A binder for this site has to solve two problems at once. One part of the surface is greasy, with exposed leucine, phenylalanine, proline and alanine side chains. Close beside it lies a run of acids, which want charge or hydrogen bonds. The target is a DUF4325 domain-containing protein from Pseudomonadota, and the binder is an antibody Fv with a heavy and a light chain. Everything here, structures and binding changes alike, is a computational model's prediction, not an observation. Numbering simply counts along each chain as shown.

Target: MAVQKVLNIAKDFSRYPAGRVVTDGPYSGQGFREEFLVPAMEAGEKFTIDLDGTRGYGSSFLEEAFGGLVREGYSSEKILSLLTFQTNDESLIIEIREYIKDA

Starting heavy and light chains: VH: QVQLVQSGAEVKKPGSSVKVSCKASGGSFNNQVISWVRQAPGQGLEWMGGIFILFMATNYAQKFQGRVTITADESTSTAYMELSSLRSEDTAVYYCARRGYPEVEDGPPSRQPDIIWGQGTTVTVSS VL: QSALTQPASVSASPGQSITISCTGTSSDFFKSNYVSWYQQHPGKAPKLLIFDVNKRPSGVSHRFSGSKSGNTASLTISGLQAEDEADYYCSSRVRVYMEVFGTGTKVTVL

Predicted structure:
Amino acid sequence: MAVQKVLNIAKDFSRYPAGRVVTDGPYSGQGFREEFLVPAMEAGEKFTIDLDGTRGYGSSFLEEAFGGLVREGYSSEKILSLLTFQTNDESLIIEIREYIKDA
Amino acid sequence: QVQLVQSGAEVKKPGSSVKVSCKASGGSFNNQVISWVRQAPGQGLEWMGGIFILFMATNYAQKFQGRVTITADESTSTAYMELSSLRSEDTAVYYCARRGYPEVEDGPPSRQPDIIWGQGTTVTVSS
Amino acid sequence: QSALTQPASVSASPGQSITISCTGTSSDFFKSNYVSWYQQHPGKAPKLLIFDVNKRPSGVSHRFSGSKSGNTASLTISGLQAEDEADYYCSSRVRVYMEVFGTGTKVTVL
């Protein structure tokens, strides 16, 4: 029985993720993608992203982090097959899935 | 405070395998990257591969693909590097190195990396 | 073979400044800001001097500074001291657990 890994953005990355690319600051969407999401995708196992505990998410952060995975060469179907989301704000899930589909 | 302690020196015959351990003590293991880097006598640093502990995700330098295996045991905070089909040019000091970002309980995670090198393990391959 | 080229050696007198270059063989090596510099004294493990192009860890002298321009990263050592005599390596982190080291530079203090 596989234990599904949990990636908690507030605890593992930042309580205030912000910006699109690494030159925007230390907690950018590009930084999060490259440090956490790409390794998770390359492991090839299902994992949960816990979105709670931050001070919010800008659209550029979310689009670069998750839409950026498609631009890295991962198919939208593969991404959505591995990622699940945990949040008290389900509108974030909708937004993120749109970025993955529209990238 | 945080230390990486590697297993002791080894003398090996060509064609055999070596497995070097790297035990992390005095710190968190969960969001670390453990890299393996070797240095042949009089030569530069050569990255062999690494593992991201959170996902057990590995990557290897193309030169070593198929001969190197990197694993980790979270319960003992120990990473391992195994190099097979040893040749004389594999004689080197093998280092593990850890990169992690300390958690800060009452603030954002630190982005000043905590990078620690093990003491090195000498592997000698001779007939 | 290494994808990051450094000069084999650099020498200068105490008090002078030196700069060590680190040039990628492909323009993709330095698109991100994941450039590090390491110091290694004989018989010792490497020590981190600079991360993320130009940032110093706690305890590293401000005499060490880093920069990047195009496909070249640079380490500058100002106020050269005898203990700075060592080997210096740049590295580029292409992925979080994939790293490439430079060819290394021996610094000699005259």
């Amino acid at each position: 029985m596989a234990v599904q890994k949990v990636l908690n953005i507030a605890k593992d990355f930042s309580r205030y993720p912000a910006g699109r690319v690494v030159t925007d600051g230390p907690y950018s969407g590009q930084g999060f993608r490259e440090e956490f999401l790409v390794p998770a995708m390359e492991a090839g196992e299902k994992f949960t992203i816990d979105l709670d505990g931050t001070r919010g998410y800008g659209s550029s952060f979310l689009e670069e982090a998750f839409g950026g995975l498609v631009r890295e060469g991962y198919s939208s179907e593969k991404i959505l097959s591995l990622l699940t989301f945990q949040t008290n704000d389900e509108s974030l899930i909708i937004e993120i899935r749109e970025y993955i589909k529209d990238a | 405070q945080v230390q990486l302690v590697q297993s002791g020196a080894e003398v090996k015959k060509p064609g055999s395998s070596v497995k070097v351990s790297c035990k992390a003590s005095g710190g968190s293991f969960n969001n670390q990257v453990i890299s393996w880097v070797r240095q042949a006598p009089g030569q530069g640093l050569e990255w062999m591969g690494g593992i991201f502990i959170l996902f057990m995700a590995t990557n290897y330098a193309q030169k070593f693909q198929g001969r190197v295996t990197i694993t980790a045991d979270e319960s003992t905070s120990t990473a391992y590097m195994e190099l097979s089909s040893l040749r004389s040019e594999d004689t080197a000091v093998y280092y593990c190195a850890r990169r992690g970002y300390p958690e800060v309980e009452d603030g954002p995670p630190s982005r000043q990396p905590d990078i620690i090198w093990g003491q090195g393990t000498t592997v000698t391959v001779s007939s | 073979q290494s994808a990051l080229t450094q000069p084999a050696s650099v020498s200068a007198s105490p008090g002078q400044s030196i700069t060590i270059s680190c040039t990628g063989t492909s323009s993709d090596f330095f698109k991100s800001n994941y450039v590090s510099w390491y110091q290694q004294h004989p018989g010792k493990a490497p020590k981190l001097l600079i991360f993320d192009v130009n940032k110093r860890p706690s305890g590293v002298s401000h005499r060490f500074s880093g920069s990047k321009s195009g496909n070249t990263a640079s380490l500058t050592i100002s106020g050269l001291q005898a203990e700075d005599e060592a080997d210096y390596y740049c590295s580029s982190r292409v992925r979080v657990y994939m790293e490439v080291f430079g060819t290394g530079t021996k610094v000699t203090v005259l």

In the starting model, the heavy chain covers most of the greasy part: heavy F52 sits on target F36 and P39, and heavy F55 reaches target L7, P39 and A40. The light chain faces the acids, with light Y34 bonded to target E34, light R93 to E35 and light R95 to E42. We take one design at a time, each compared with the parent sequence, our running best. Try guessing each result from the heading.

## Heavy F55→Y with light V96→A

The swaps are heavy F55→Y, in CDR-H2, and light V96→A, in CDR-L3. Together they are expected to hurt, and the parent sequence stays. Heavy F55 had been buried among target K5, L7, P39, A40 and F47, while light V96 lay against E35 and P39. The model settles on no reliable placement for the new side chains, so their contacts can't be read. Perhaps tyrosine's polar hydroxyl is a poor fit for the mostly greasy surroundings of F55.

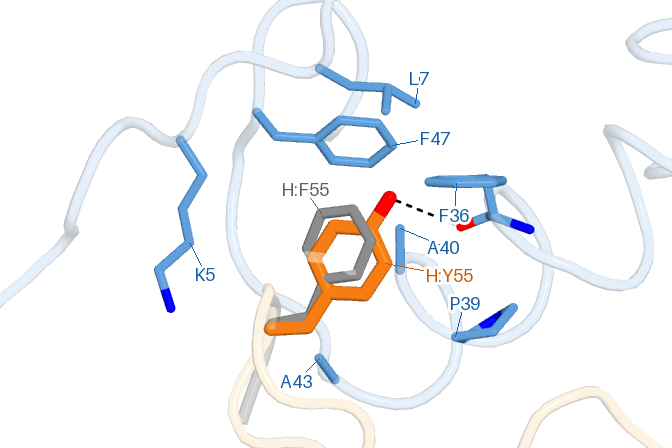
Heavy F55→Y near target L7, F36, P39 and F47, with the old side chain gray, the new one orange and target residues blue. Dashes in these pictures mark polar contacts in a single prediction; only those that persist from model to model count as bonds in the text.

## Light V96→S with light E99→T

Both swaps, light V96→S and light E99→T, are in CDR-L3. Predicted affinity increases, and the pair is carried into the parent sequence. Light V96 made only greasy contact with target E35 and P39. Light S96 stays against E35 and hydrogen-bonds to its backbone, which may be why a small polar residue suits this spot. Position 99 has no steady contact before or after, and the two swaps weren't separated. Elsewhere, heavy R111 now touches F13 and light S32 bonds to E34.

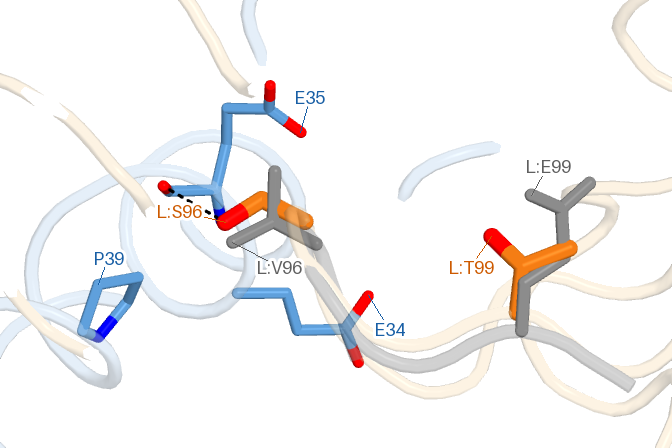
Light V96→S and light E99→T beside target E34, E35 and P39.

## Heavy A57→M with light Y97→W

Here heavy A57→M, in CDR-H2, joins light Y97→W, in CDR-L3. Predicted affinity decreases sharply, so neither is kept. Heavy A57 was a small residue resting on target P39 and A43. Light Y97 also touched P39, and it hydrogen-bonded to E42. With both side chains enlarged, the model can't place them with confidence. Crowding around P39 is a possible reason, but this design can't say which swap matters more.

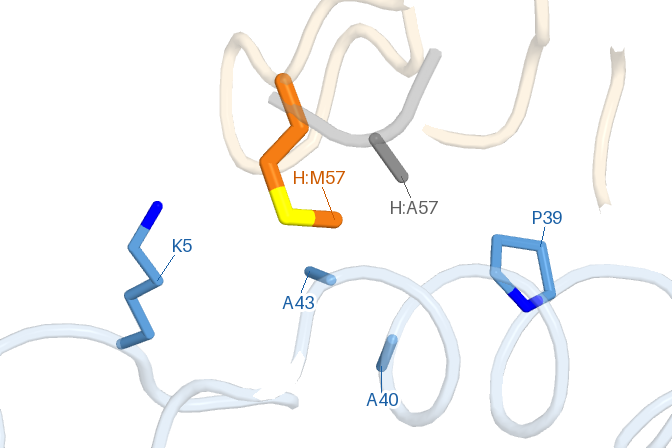
Heavy A57→M near target K5, P39, A40 and A43.

## Heavy E105→Q with light S32→N

The swaps are heavy E105→Q, in CDR-H3, and light S32→N, in CDR-L1. The pair is expected to hurt, and the parent sequence is unchanged. Heavy E105 had only a glancing contact with target R15; heavy Q105 rests on it more fully. Light S32 bonded to Q30 and E34, whereas light N32 bonds to Q30 alone, through its own backbone. Heavy F55 also loses L7, and heavy R111 loses F13. One plausible cost is the loss of heavy E105's negative charge next to the positive R15.

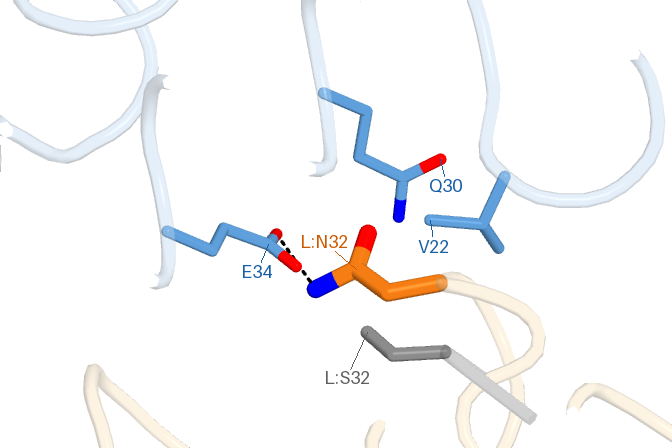
Light S32→N near target V22, Q30 and E34.

## Heavy A57→M with heavy S110→V

Heavy A57→M returns, this time with heavy S110→V in CDR-H3. The model expects a large loss of affinity, and the parent sequence stands. Heavy A57 again starts out against target P39 and A43, and heavy S110 only grazes P26 and Y27. Neither replacement gets a dependable position, so the contacts offer no explanation. Methionine at 57 has now appeared in two designs, but each time with a companion, so its own effect remains unproven.

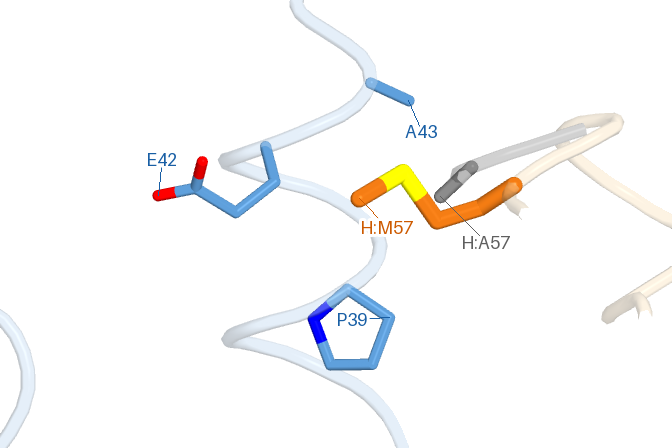
Heavy A57→M near target P39, E42 and A43.

## Heavy F52→Y with heavy E103→R

This design combines heavy F52→Y, in CDR-H2, with heavy E103→R, in CDR-H3. It is expected to hurt, and we return to the parent sequence. On paper, heavy Y52 looks good: it keeps target F36 and P39 and adds a hydrogen bond to the backbone of E35. Heavy N31 gains a bond to D12 as well, though heavy F55 loses L7. The likelier trouble is at 103, where a glutamate that barely met K11 becomes an arginine lying against it, positive beside positive.

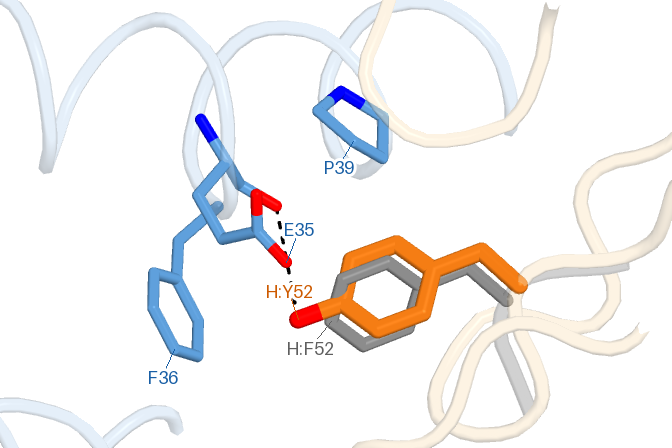
Heavy F52→Y near target E35, F36 and P39.

## Heavy N30→R with light F29→I

The swaps are heavy N30→R, in CDR-H1, and light F29→I, in CDR-L1. Predicted affinity increases, and both enter the parent sequence. Heavy N30 had no steady contact. Heavy R30 forms a salt bridge with target D12 and hydrogen-bonds to the backbone of V6, so opposite charge is a natural explanation. Light position 29 touches nothing steadily in either version, though its share wasn't tested alone. Heavy L54 now reaches L7 and light N33 reaches V22, while light S32 gives up its bond to E34.

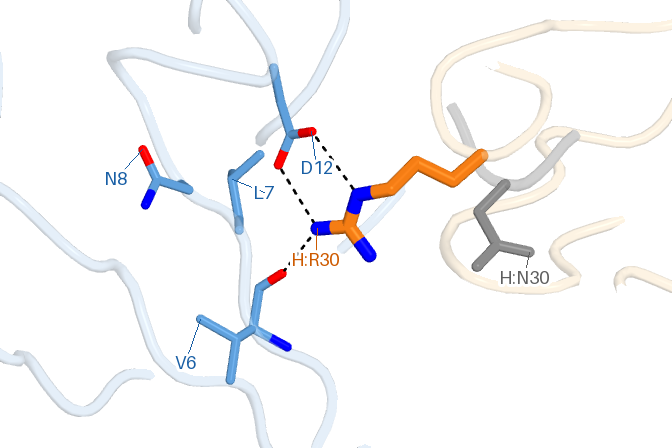
Heavy N30→R near target V6, L7, N8 and D12.

## Heavy F52→Y with light Y34→F

Heavy F52→Y is back, now with light Y34→F in CDR-L1. The predicted drop in affinity is large, and the parent sequence holds. This time heavy Y52 keeps target P39 but loses F36. Light F34 still lies against E34 but has no hydroxyl, so the hydrogen bond to that acid is gone. That missing polar partner may account for much of the drop, although the two swaps can't be separated. New contacts from heavy F55 to K5 and from light R95 to E72 don't make up for it.

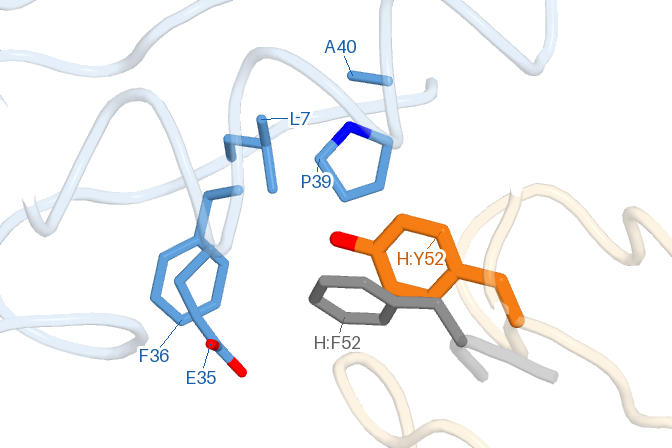
Heavy F52→Y near target L7, E35, F36, P39 and A40.

## Heavy P113→K

This is a lone swap, heavy P113→K, in CDR-H3. It is expected to hurt, so proline stays in the parent sequence. The contacts alone would suggest the opposite: heavy P113 touches nothing steadily, while heavy K113 forms a salt bridge with target E35. Nothing in the modelled interface explains the loss. The lesson is a general one: a new salt bridge doesn't guarantee a better prediction.

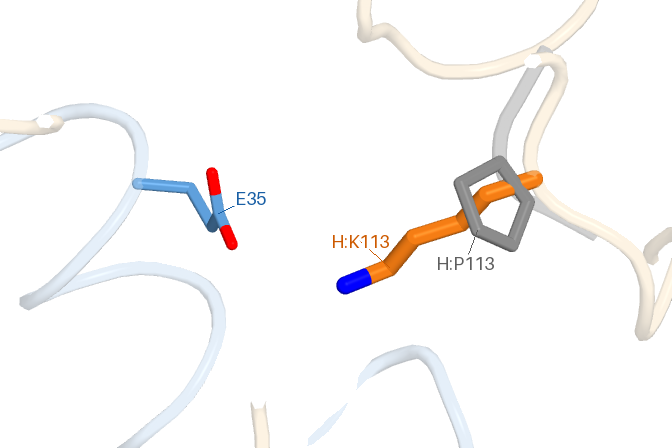
Heavy P113→K near target E35.

## Heavy G107→W with light K55→Q

Now heavy G107→W, in CDR-H3, comes with light K55→Q, in CDR-L2. Predicted affinity increases, and both swaps are carried forward. Heavy G107 barely met target Y16; heavy W107 lies against it, and contact between two aromatic side chains is a reasonable source of the gain. Nearby, heavy E105 picks up a hydrogen bond to S14 and contact with Y16, while heavy R111 lets go of Y27. Light position 55 has no steady contact before or after, so its part is unknown.

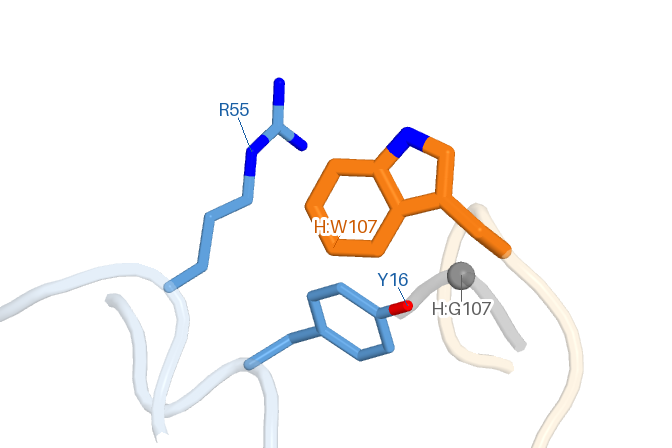
Heavy G107→W near target Y16 and R55, with the old binder laid onto the new pose.

## Heavy N31→M with light Y34→K

The swaps are heavy N31→M, in CDR-H1, and light Y34→K, in CDR-L1. A large decrease in affinity is predicted, and the parent sequence remains. Heavy M31 still touches target D12 and F36 and adds L7, but it loses asparagine's hydrogen bond to the backbone of D12. Light K34 trades tyrosine's hydrogen bond to E34 for a salt bridge. Heavy F52 also loses F36, and heavy Y101 loses F13. The lost polar bond at 31 may contribute, but the pair doesn't show how much.

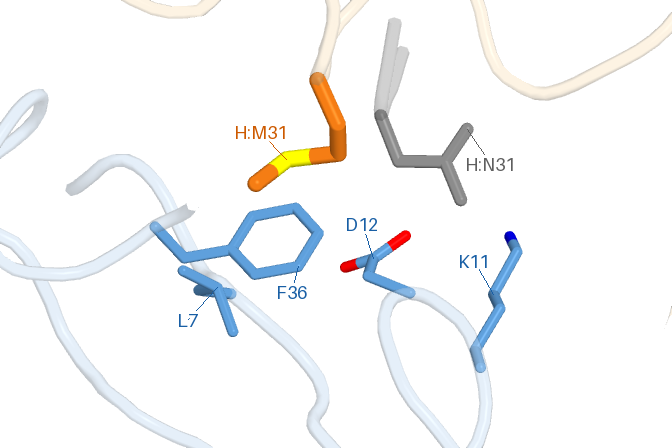
Heavy N31→M near target L7, K11, D12 and F36.

## Heavy A57→L

Another lone swap, heavy A57→L, in CDR-H2. It is expected to help, and leucine joins the parent sequence. By now heavy A57 was only brushing target P39 and A43. Heavy L57 settles on P39, and the extra greasy surface is the simplest explanation. Heavy W107 also reaches R55, and light Y97 bonds to E42. On the other side, heavy F55 loses F47 and light R95 loses a hydrogen bond to Y74.

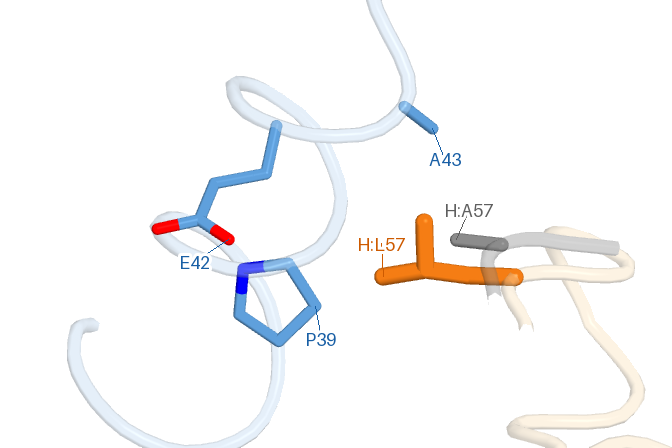
Heavy A57→L near target P39, E42 and A43.

## Heavy N31→T

Heavy N31→T, in CDR-H1, is tested by itself. Predicted affinity decreases, and asparagine stays. Heavy T31 still rests on target D12 and F36, just as heavy N31 did. What disappears is the hydrogen bond to the backbone of D12. With no second swap to confuse matters, that bond is the likeliest reason for the loss.

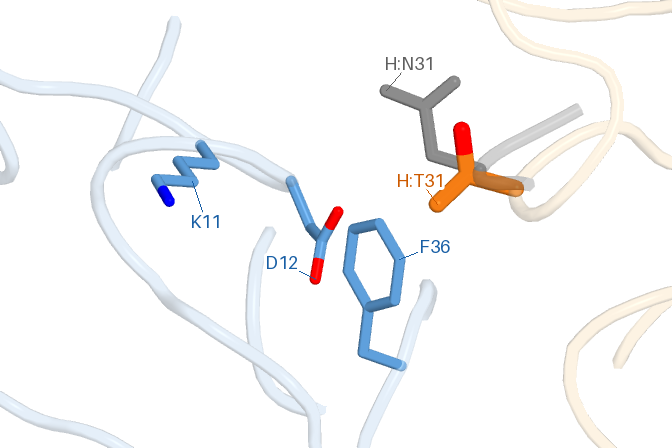
Heavy N31→T near target K11, D12 and F36.

## Heavy L57→V with light N33→D

Heavy L57→V, in CDR-H2, is paired with light N33→D, in CDR-L1. The two are expected to hurt, and the parent sequence is kept. Heavy L57 lay on target P39; the smaller valine touches A43 instead, and heavy F55 loses P39 too. Light D33 keeps V22 and gains a hydrogen bond to Q30. Reduced greasy cover over P39 is a fair guess at the cause, though light D33 may also play a part.

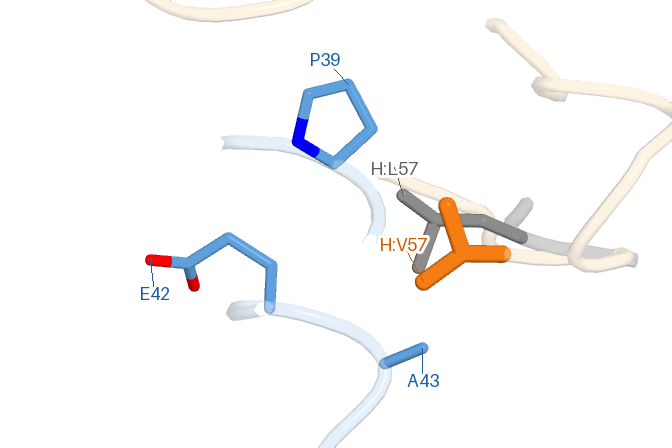
Heavy L57→V near target P39, E42 and A43.

## Heavy P109→G with light Y97→L

The swaps are heavy P109→G, in CDR-H3, and light Y97→L, in CDR-L3. Predicted affinity is essentially unchanged, so the parent sequence stays. That is surprising, because heavy G109 barely meets target P26 and Y27, and light L97 loses both P39 and the bond to E42. Heavy E105 lets go of S14 and the backbone of R15 as well. Heavy P108 gains Y16, and the backbone of heavy R111 bonds to Y27, but the contacts don't settle why the result is level.

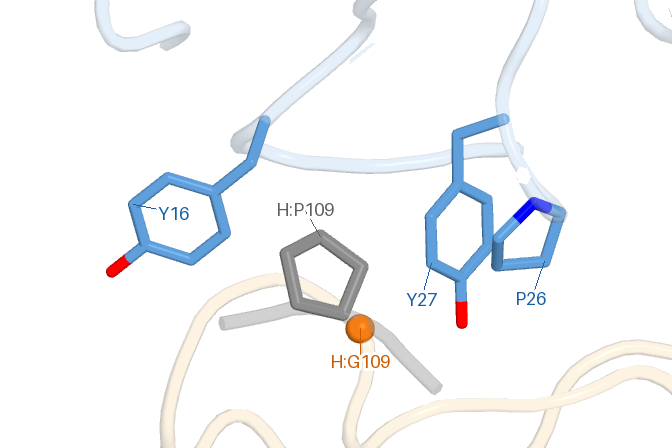
Heavy P109→G near target Y16, P26 and Y27.

## What this target wants

The best design overall is the one completed by heavy A57→L. It also carries heavy N30→R and G107→W, and light F29→I, K55→Q, V96→S and E99→T. Its predicted affinity is far higher than the starting design's.

Final heavy and light chains: VH: QVQLVQSGAEVKKPGSSVKVSCKASGGSFRNQVISWVRQAPGQGLEWMGGIFILFMLTNYAQKFQGRVTITADESTSTAYMELSSLRSEDTAVYYCARRGYPEVEDWPPSRQPDIIWGQGTTVTVSS VL: QSALTQPASVSASPGQSITISCTGTSSDIFKSNYVSWYQQHPGKAPKLLIFDVNQRPSGVSHRFSGSKSGNTASLTISGLQAEDEADYYCSSRVRSYMTVFGTGTKVTVL

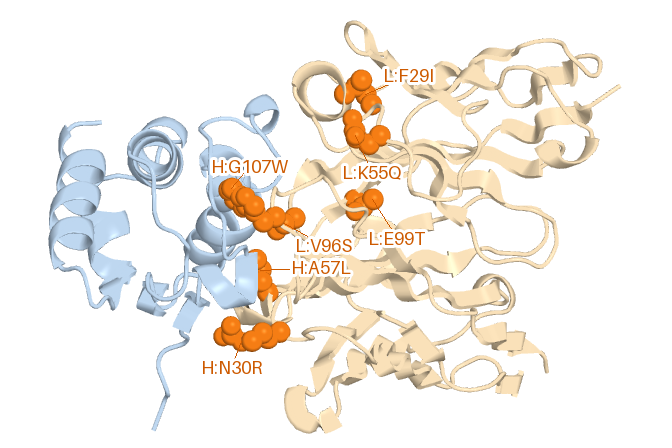
The whole final complex, target pale blue and binder pale orange, with side chains that differ from the start as orange spheres.

Around target L7, F36, P39 and A40, the predictions favor greasy side chains from CDR-H2. Heavy F52 and F55 do this work, and tyrosine did not pay off at either, though always alongside another swap. At heavy 57, leucine is the best supported choice; valine and methionine came out worse in company.

At target D12, they favor heavy R30 for its charge and heavy N31 for its hydrogen bond to the backbone. The case for N31 is the firmer one, since threonine failed there alone. Near target Y16, an aromatic residue at heavy 107 looks useful, with heavy E105 close to S14 and R15.

Along the acids, the final model uses light Y34 on E34, light R93 on E35 and light R95 on E42, with light S96 bonded to the E35 backbone. Replacing Y34 coincided with large losses both times, never in isolation. Light Y97 may be more tolerant, since leucine there came with no net change.

As for what to avoid, the predictions count against positive charge beside target K11, more tentatively, and against adding a salt bridge to E35 from heavy 113.